# Designing a minibinder against flavodoxin

The target is flavodoxin from Porcincola intestinalis.

Target sequence: MHGLWEKDLTEPEKAPTKVLVSYFSTDGGTKQVAETVAEVTGGDLFEIAPKVPYTDDDLDWTDRSSRSNQEMHDDSARPELAKSLEDAGKYDIIFVGFPIWWGMTPKAVFTFFDGLDLGGKTIIPFCTSGGSKASMVDKDFDQNVKGAAKILPANLLNGKPDKEEIEKWVRGLGL

Starting binder: QISPEMMEELEELKDEMSDLHWEAIDIAKELEKSNDEDIREDAKQLKYELKDMYLDFLEIIHDLEQ

The two are predicted to dock like this:
Amino acid sequence: MHGLWEKDLTEPEKAPTKVLVSYFSTDGGTKQVAETVAEVTGGDLFEIAPKVPYTDDDLDWTDRSSRSNQEMHDDSARPELAKSLEDAGKYDIIFVGFPIWWGMTPKAVFTFFDGLDLGGKTIIPFCTSGGSKASMVDKDFDQNVKGAAKILPANLLNGKPDKEEIEKWVRGLGL
Amino acid sequence: QISPEMMEELEELKDEMSDLHWEAIDIAKELEKSNDEDIREDAKQLKYELKDMYLDFLEIIHDLEQ
């Protein structure tokens, strides 16, 4: 007897979780990981691209005056981006991938978040290059990214994680 | 809980350590120009050791400033 009790199945479907996979990448390594995360999650990709691309000289960590060193030793640095994320309000979850610079987050990532309303969103950072200073990444992120409902500890993705490793990690998040 | 006076002293220490770090890096880069291969290799290693030491220092300072 089908019943009036079949209310069952008519409860409103929860709208699908919308996932953004953002990334900052200079040599393509972080980009490759971000592309796999987007494939696994069904998320949209967004490149956090500086308006002025970094040159090899800009990335010379042994030169105090290099652009990257100047940025990383200036807490207020916010490099300008080539484009803004449109309609960020639709996303529930933002993955953000970046290489670790000086044990911290490249400042362009913070420029990206400064332009967003993060209310109600979960931020999931992941890092490439396997920096040894994971504790500075999490604190640096918490100090510079405000307003999110939740920021997960950054996942350190050393080496070249394959699709199976990334899928295992993402499934472990319980999204 | 670090007093405002101690926070100011920590900022001064950070500045001094930064200057020392970059001076040491410059010395290592000059040593890499040596005509002695063993010195050049030691200089390359010195740069990475200086970077690691400075990162450890910054991590401790970040912890103290919380």

Every structure and binding effect here is a computational prediction, and none comes from experiment.

## Around the target's Trp102 and Thr62

The first variant mutates the binder's leucine 55 to threonine, in the second helix, where the leucine packs against the target's Trp102. The change is predicted to be neutral. The smaller, more polar threonine only grazes Trp102, Gly103 and Met136, so leucine's packing seems to add little. The starting design remains the incumbent.

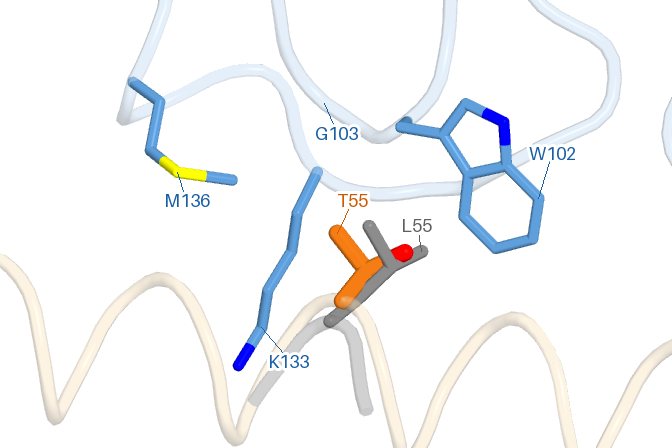
Leucine 55 to threonine near Trp102 and Met136, with the old side chain gray, the new one orange and target residues blue. In every panel, a dashed line is a polar contact in that particular model; the text follows the consensus of the predictions, so the two can differ.

Next come lysine 51 to arginine and tyrosine 54 to leucine. Lys51 rests on the target's Trp61 and Trp102, while Tyr54 brushes His73 and Trp102. The pair scores level with the incumbent and is not kept. Arginine, also long and positive, covers the same rings, and leucine settles against Trp102 without evident gain.

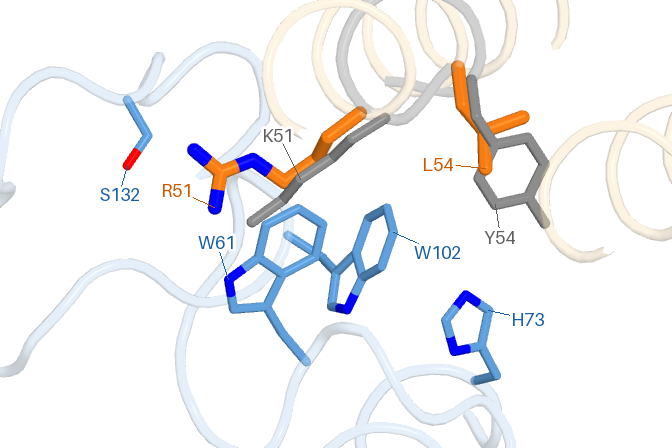
Lysine 51 to arginine and tyrosine 54 to leucine, with Trp61, His73 and Trp102.

In the first helix, lysine 29 goes to arginine. The lysine packs against the target's Thr62 and hydrogen bonds to its backbone. This variant ranks worse. Arginine only skims Asp60, Thr62 and Asp63, suggesting that positive charge alone cannot replace lysine's fit.

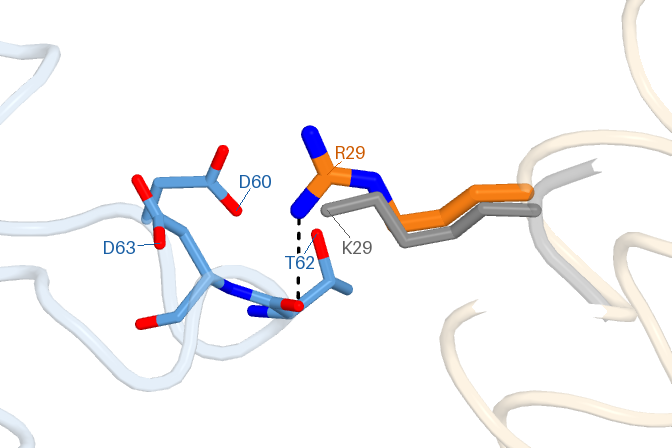
Lysine 29 to arginine beside Asp60, Thr62 and Asp63.

Lysine 47 to serine is then paired with leucine 55 to threonine. Lys47 lightly touches the target's Trp61 and Thr62, and Leu55 lies against Trp102. The combination is computed to be unfavorable. Both new side chains make only glancing contacts. Since Thr55 alone is neutral, suspicion falls on Ser47 or the pairing, though Lys47's faint contacts explain little.

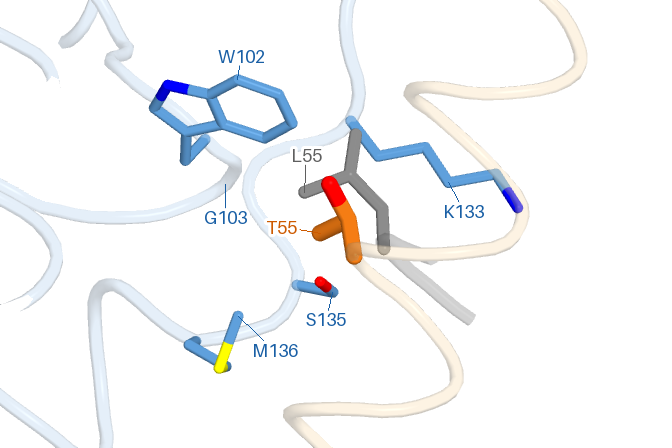
Leucine 55 to threonine among Trp102, Gly103, Ser135 and Met136.

## Salt bridges and hydrogen bonds

The binder's Asp56 forms a salt bridge with the target's Lys133, and the next variant mutates aspartate 56 to glutamate. The ranking hardly moves, so aspartate stays. The longer acid all but loses touch with Lys133, which suggests the bridge is dispensable.

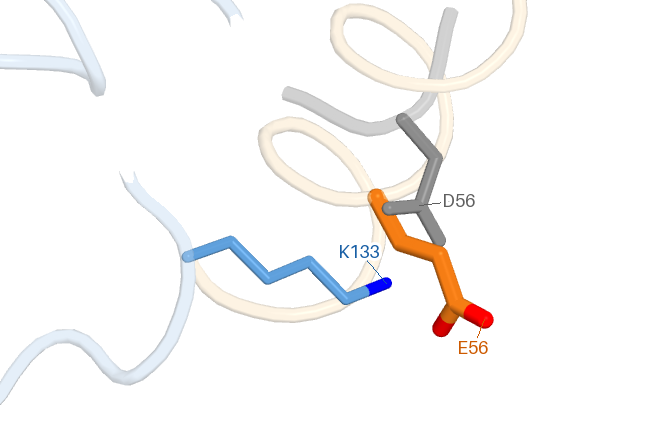
Aspartate 56 to glutamate next to Lys133.

Aspartate 19 to glutamate and lysine 29 to proline arrive together. Asp19 pairs with the target's Arg64, and Lys29 holds Thr62. By the model, this variant is less likely to bind. Glu19 preserves the salt bridge, but Pro29 makes no lasting contact, and the binder's Tyr48 and Lys51 come off Trp61. Proline disrupts helices and is the likelier cause, although neither mutation is tested alone.

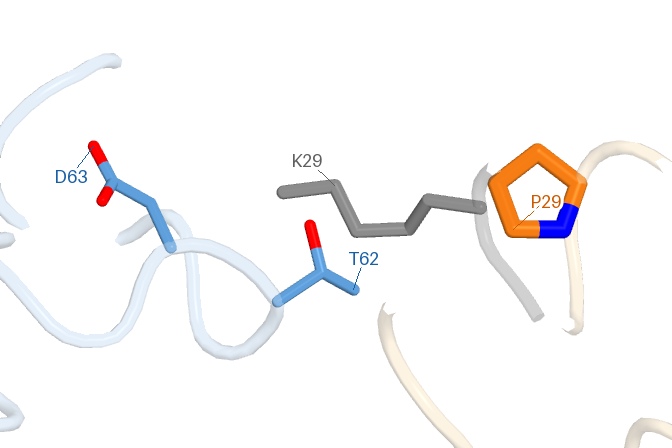
Lysine 29 to proline near Thr62 and Asp63.

At the binder's C-terminus, glutamine 66 to asparagine shortens a side chain that hydrogen bonds to the target's Gln143. The predicted effect is neutral, and the incumbent stands. Asparagine makes the same bond, so either amide apparently serves.

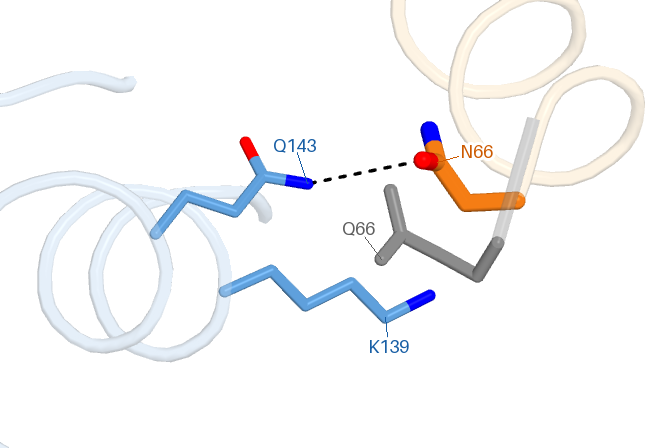
Glutamine 66 to asparagine with Lys139 and Gln143.

## The Met136 patch

Histidine 62 to methionine changes a residue late in the binder's second helix that leans on the target's Met136. The mutation is predicted to be beneficial, and this variant becomes the incumbent. Met62 packs against both Met136 and Lys139. A flexible, nonpolar chain probably fits the target's methionine and the hydrocarbon stem of its lysine better than a polar ring does.

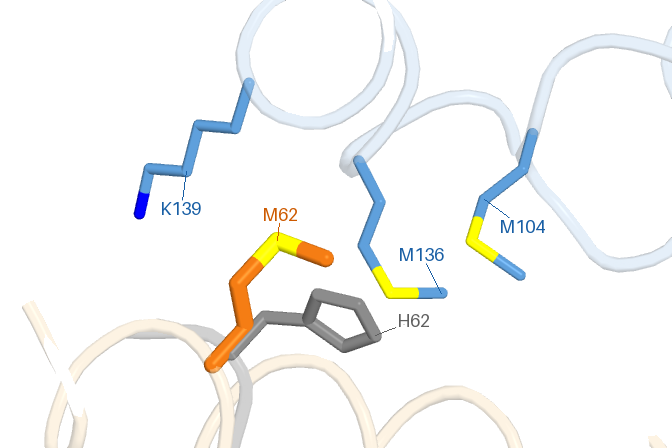
Histidine 62 to methionine among Met104, Met136 and Lys139.

## Trp61, Trp102 and their neighbors

The next variant combines isoleucine 25 to glycine with lysine 51 to tryptophan. Ile25 sits against the target's Thr62, and Lys51 against Trp61 and Trp102. It scores far below the incumbent. No reliable bound arrangement emerges, so there are no contacts to read. Glycine may loosen the helix and tryptophan may crowd the target's rings, but their effects cannot be separated.

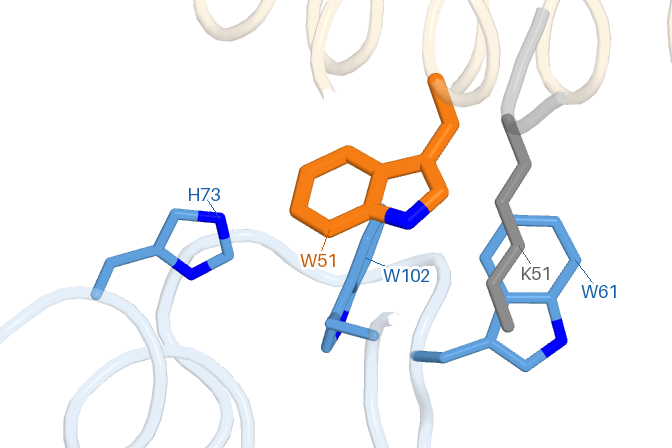
Lysine 51 to tryptophan, overlaid on the incumbent's pose, with Trp61, His73 and Trp102.

Lysine 29 to phenylalanine and leucine 55 to lysine alter the binder's contacts with the target's Thr62 and Trp102, respectively. Together they are computed to be strongly unfavorable. The model cannot place this binder with confidence. Phenylalanine lacks lysine's hydrogen-bonding group, and Lys55 would bring positive charge near the target's Lys133; either could contribute.

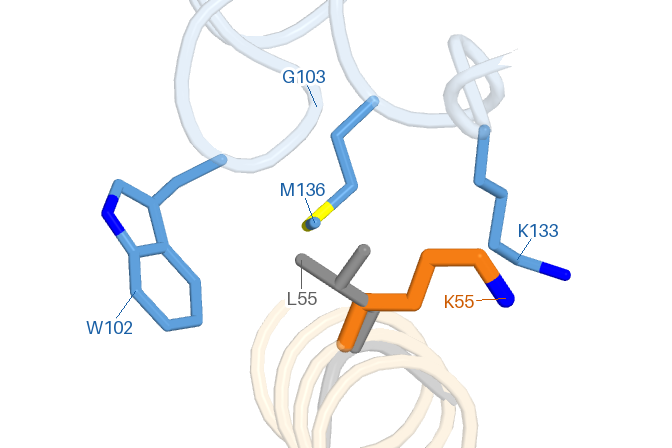
Leucine 55 to lysine, superimposed on the incumbent's pose, near Trp102, Lys133 and Met136.

Tryptophan 22 to phenylalanine is tried with lysine 51 to arginine. Trp22 spans the target's Thr62, Arg64, Asn69 and Trp102, while Lys51 lies on Trp61 and Trp102. The variant ranks about even and is set aside. Phe22 keeps Thr62 and Arg64 and trades the others for His73, while Arg51 retains both tryptophans. A smaller aromatic ring appears sufficient.

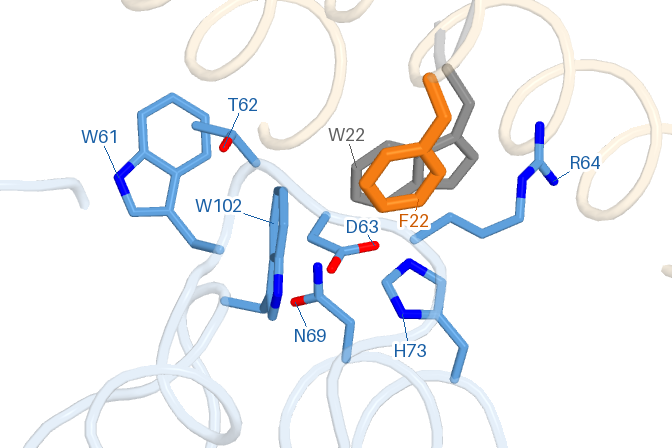
Tryptophan 22 to phenylalanine with Thr62, Arg64, Asn69, His73 and Trp102.

Lysine 51 to arginine is now made alone, at the same contact with the target's Trp61 and Trp102. It scores alongside the incumbent, and lysine stays. Arginine again packs against both rings, as expected if either long, positive side chain suits this aromatic surface.

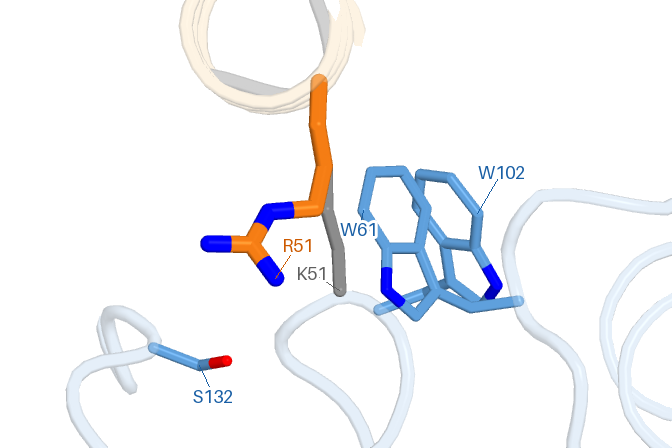
Lysine 51 to arginine beside Trp61, Trp102 and Ser132.

Leucine 55 to isoleucine reshapes the side chain resting on the target's Trp102. This variant ranks better and takes over as incumbent, carrying Met62 with it. Ile55 packs against Lys133 as well as Trp102, and the binder's Asp56 and Glu59 gain packing with Lys133 and Ser135. Isoleucine branches near the backbone like threonine but is larger and nonpolar, a combination that may fill this spot more snugly.

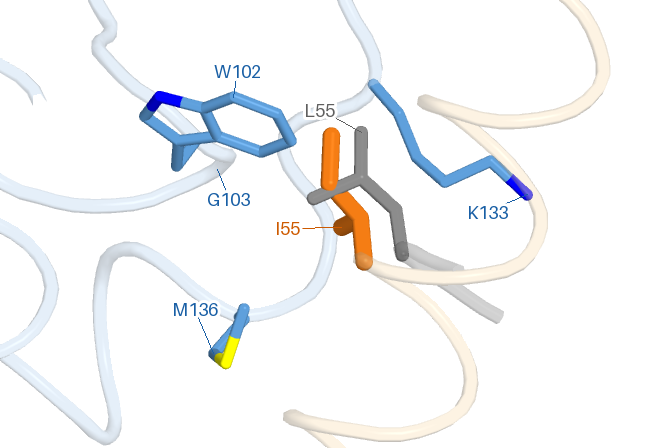
Leucine 55 to isoleucine with Trp102, Gly103, Lys133 and Met136.

Histidine 21 to arginine replaces a first-helix residue that also lies against the target's Trp102. By the model, binding is about as likely as before, so histidine is retained. Arg21 keeps Trp102 and adds a hydrogen bond to His73. Losses elsewhere, including the bond from the binder's Ser18 to Arg64, may cancel that gain.

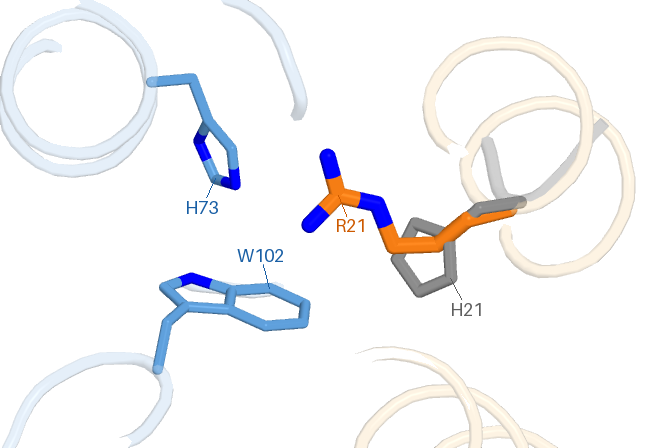
Histidine 21 to arginine beside His73 and Trp102.

## The target's Lys133 and Lys139

Isoleucine 55 to serine comes with aspartate 63 to glutamine. Ile55 touches the target's Trp102 and Lys133, and the binder's Asp63 forms a salt bridge with Lys139. The pair is predicted to be strongly deleterious. Ser55 scarcely reaches Trp102, the uncharged Gln63 loses the bridge, and nearby packing against Lys133, Ser135 and Met136 falls away. Both mutations plausibly contribute, in unknown proportion.

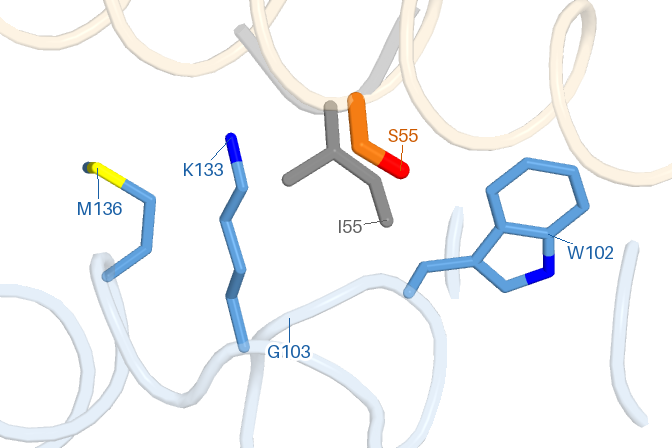
Isoleucine 55 to serine near Trp102, Lys133 and Met136.

Aspartate 56 to leucine removes an acid that now both packs against the target's Lys133 and pairs with its charge. The variant ranks much the same and is not adopted. Leu56 finds no steady partner, reinforcing the inference that this salt bridge matters little.

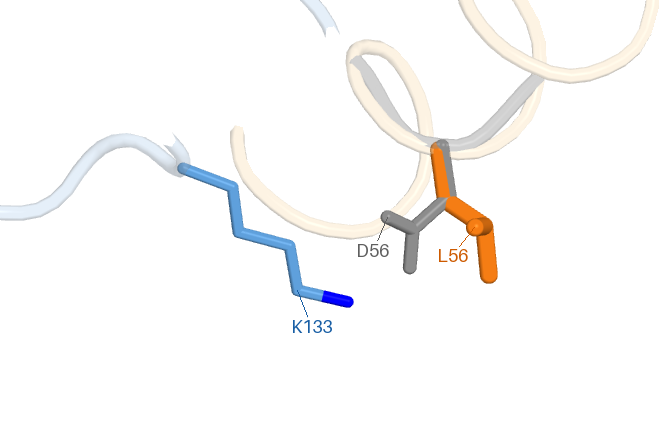
Aspartate 56 to leucine next to Lys133.

## Around Arg64 and His73

Tryptophan 22 to phenylalanine returns, this time with tyrosine 54 to lysine. Trp22 contacts the target's Thr62, Arg64, Asn69 and Trp102, and in this incumbent Tyr54 packs against His73 and Trp102. The pair is computed to be favorable and is kept.

Phe22 lies on the target's Thr62, Asp63 and Arg64, while Lys54 stays against Trp102. In the first helix, the binder's Lys14 gains a salt bridge to Asp75 and Asp15 a hydrogen bond to His73, although Glu11 comes close to Asp75's like charge. Trimming two bulky rings may let that helix settle closer. Phe22 was neutral alongside Arg51 and Lys54 is never tested alone, so neither can take sole credit.

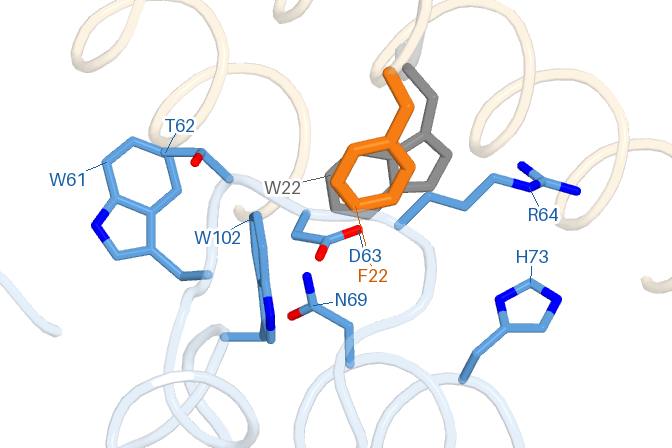
Tryptophan 22 to phenylalanine with Thr62, Asp63, Arg64 and Trp102.

## What this flavodoxin wants from a binder

The best design carries Phe22, Lys54, Ile55 and Met62. It ranks far better than the start, with a confidently predicted interface.

Final binder: QISPEMMEELEELKDEMSDLHFEAIDIAKELEKSNDEDIREDAKQLKYELKDMKIDFLEIIMDLEQ

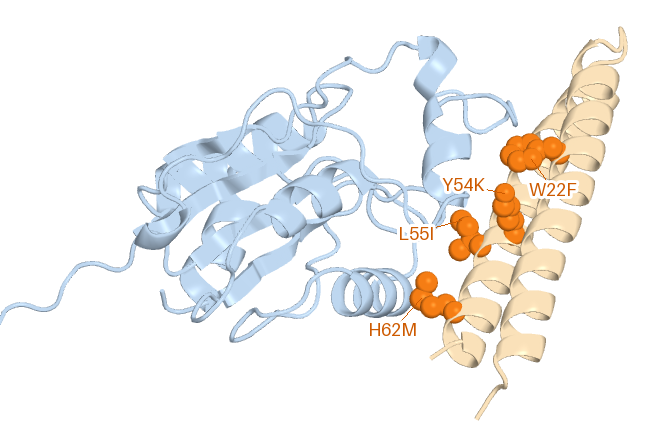
The final complex, with the target pale blue, the binder pale orange and side chains that differ from the start as orange spheres.

The predictions most clearly favor well-fitted nonpolar side chains on the binder's second helix: isoleucine at 55 against the target's Trp102, and methionine at 62 against Met136 and Lys139. They also favor lysine at 29 for the target's Thr62, and accept lysine or arginine at 51 across Trp61 and Trp102. Phenylalanine at 22 and lysine at 54 are favored as a pair. Position 56 tolerates change, and either amide works at 66.

The predictions argue against arginine at 29. With less certainty, because these come only in pairs, they discourage proline or phenylalanine at 29, glycine at 25, serine at 47, tryptophan at 51, serine or lysine at 55, and removing the charge that the binder's Asp63 offers the target's Lys139.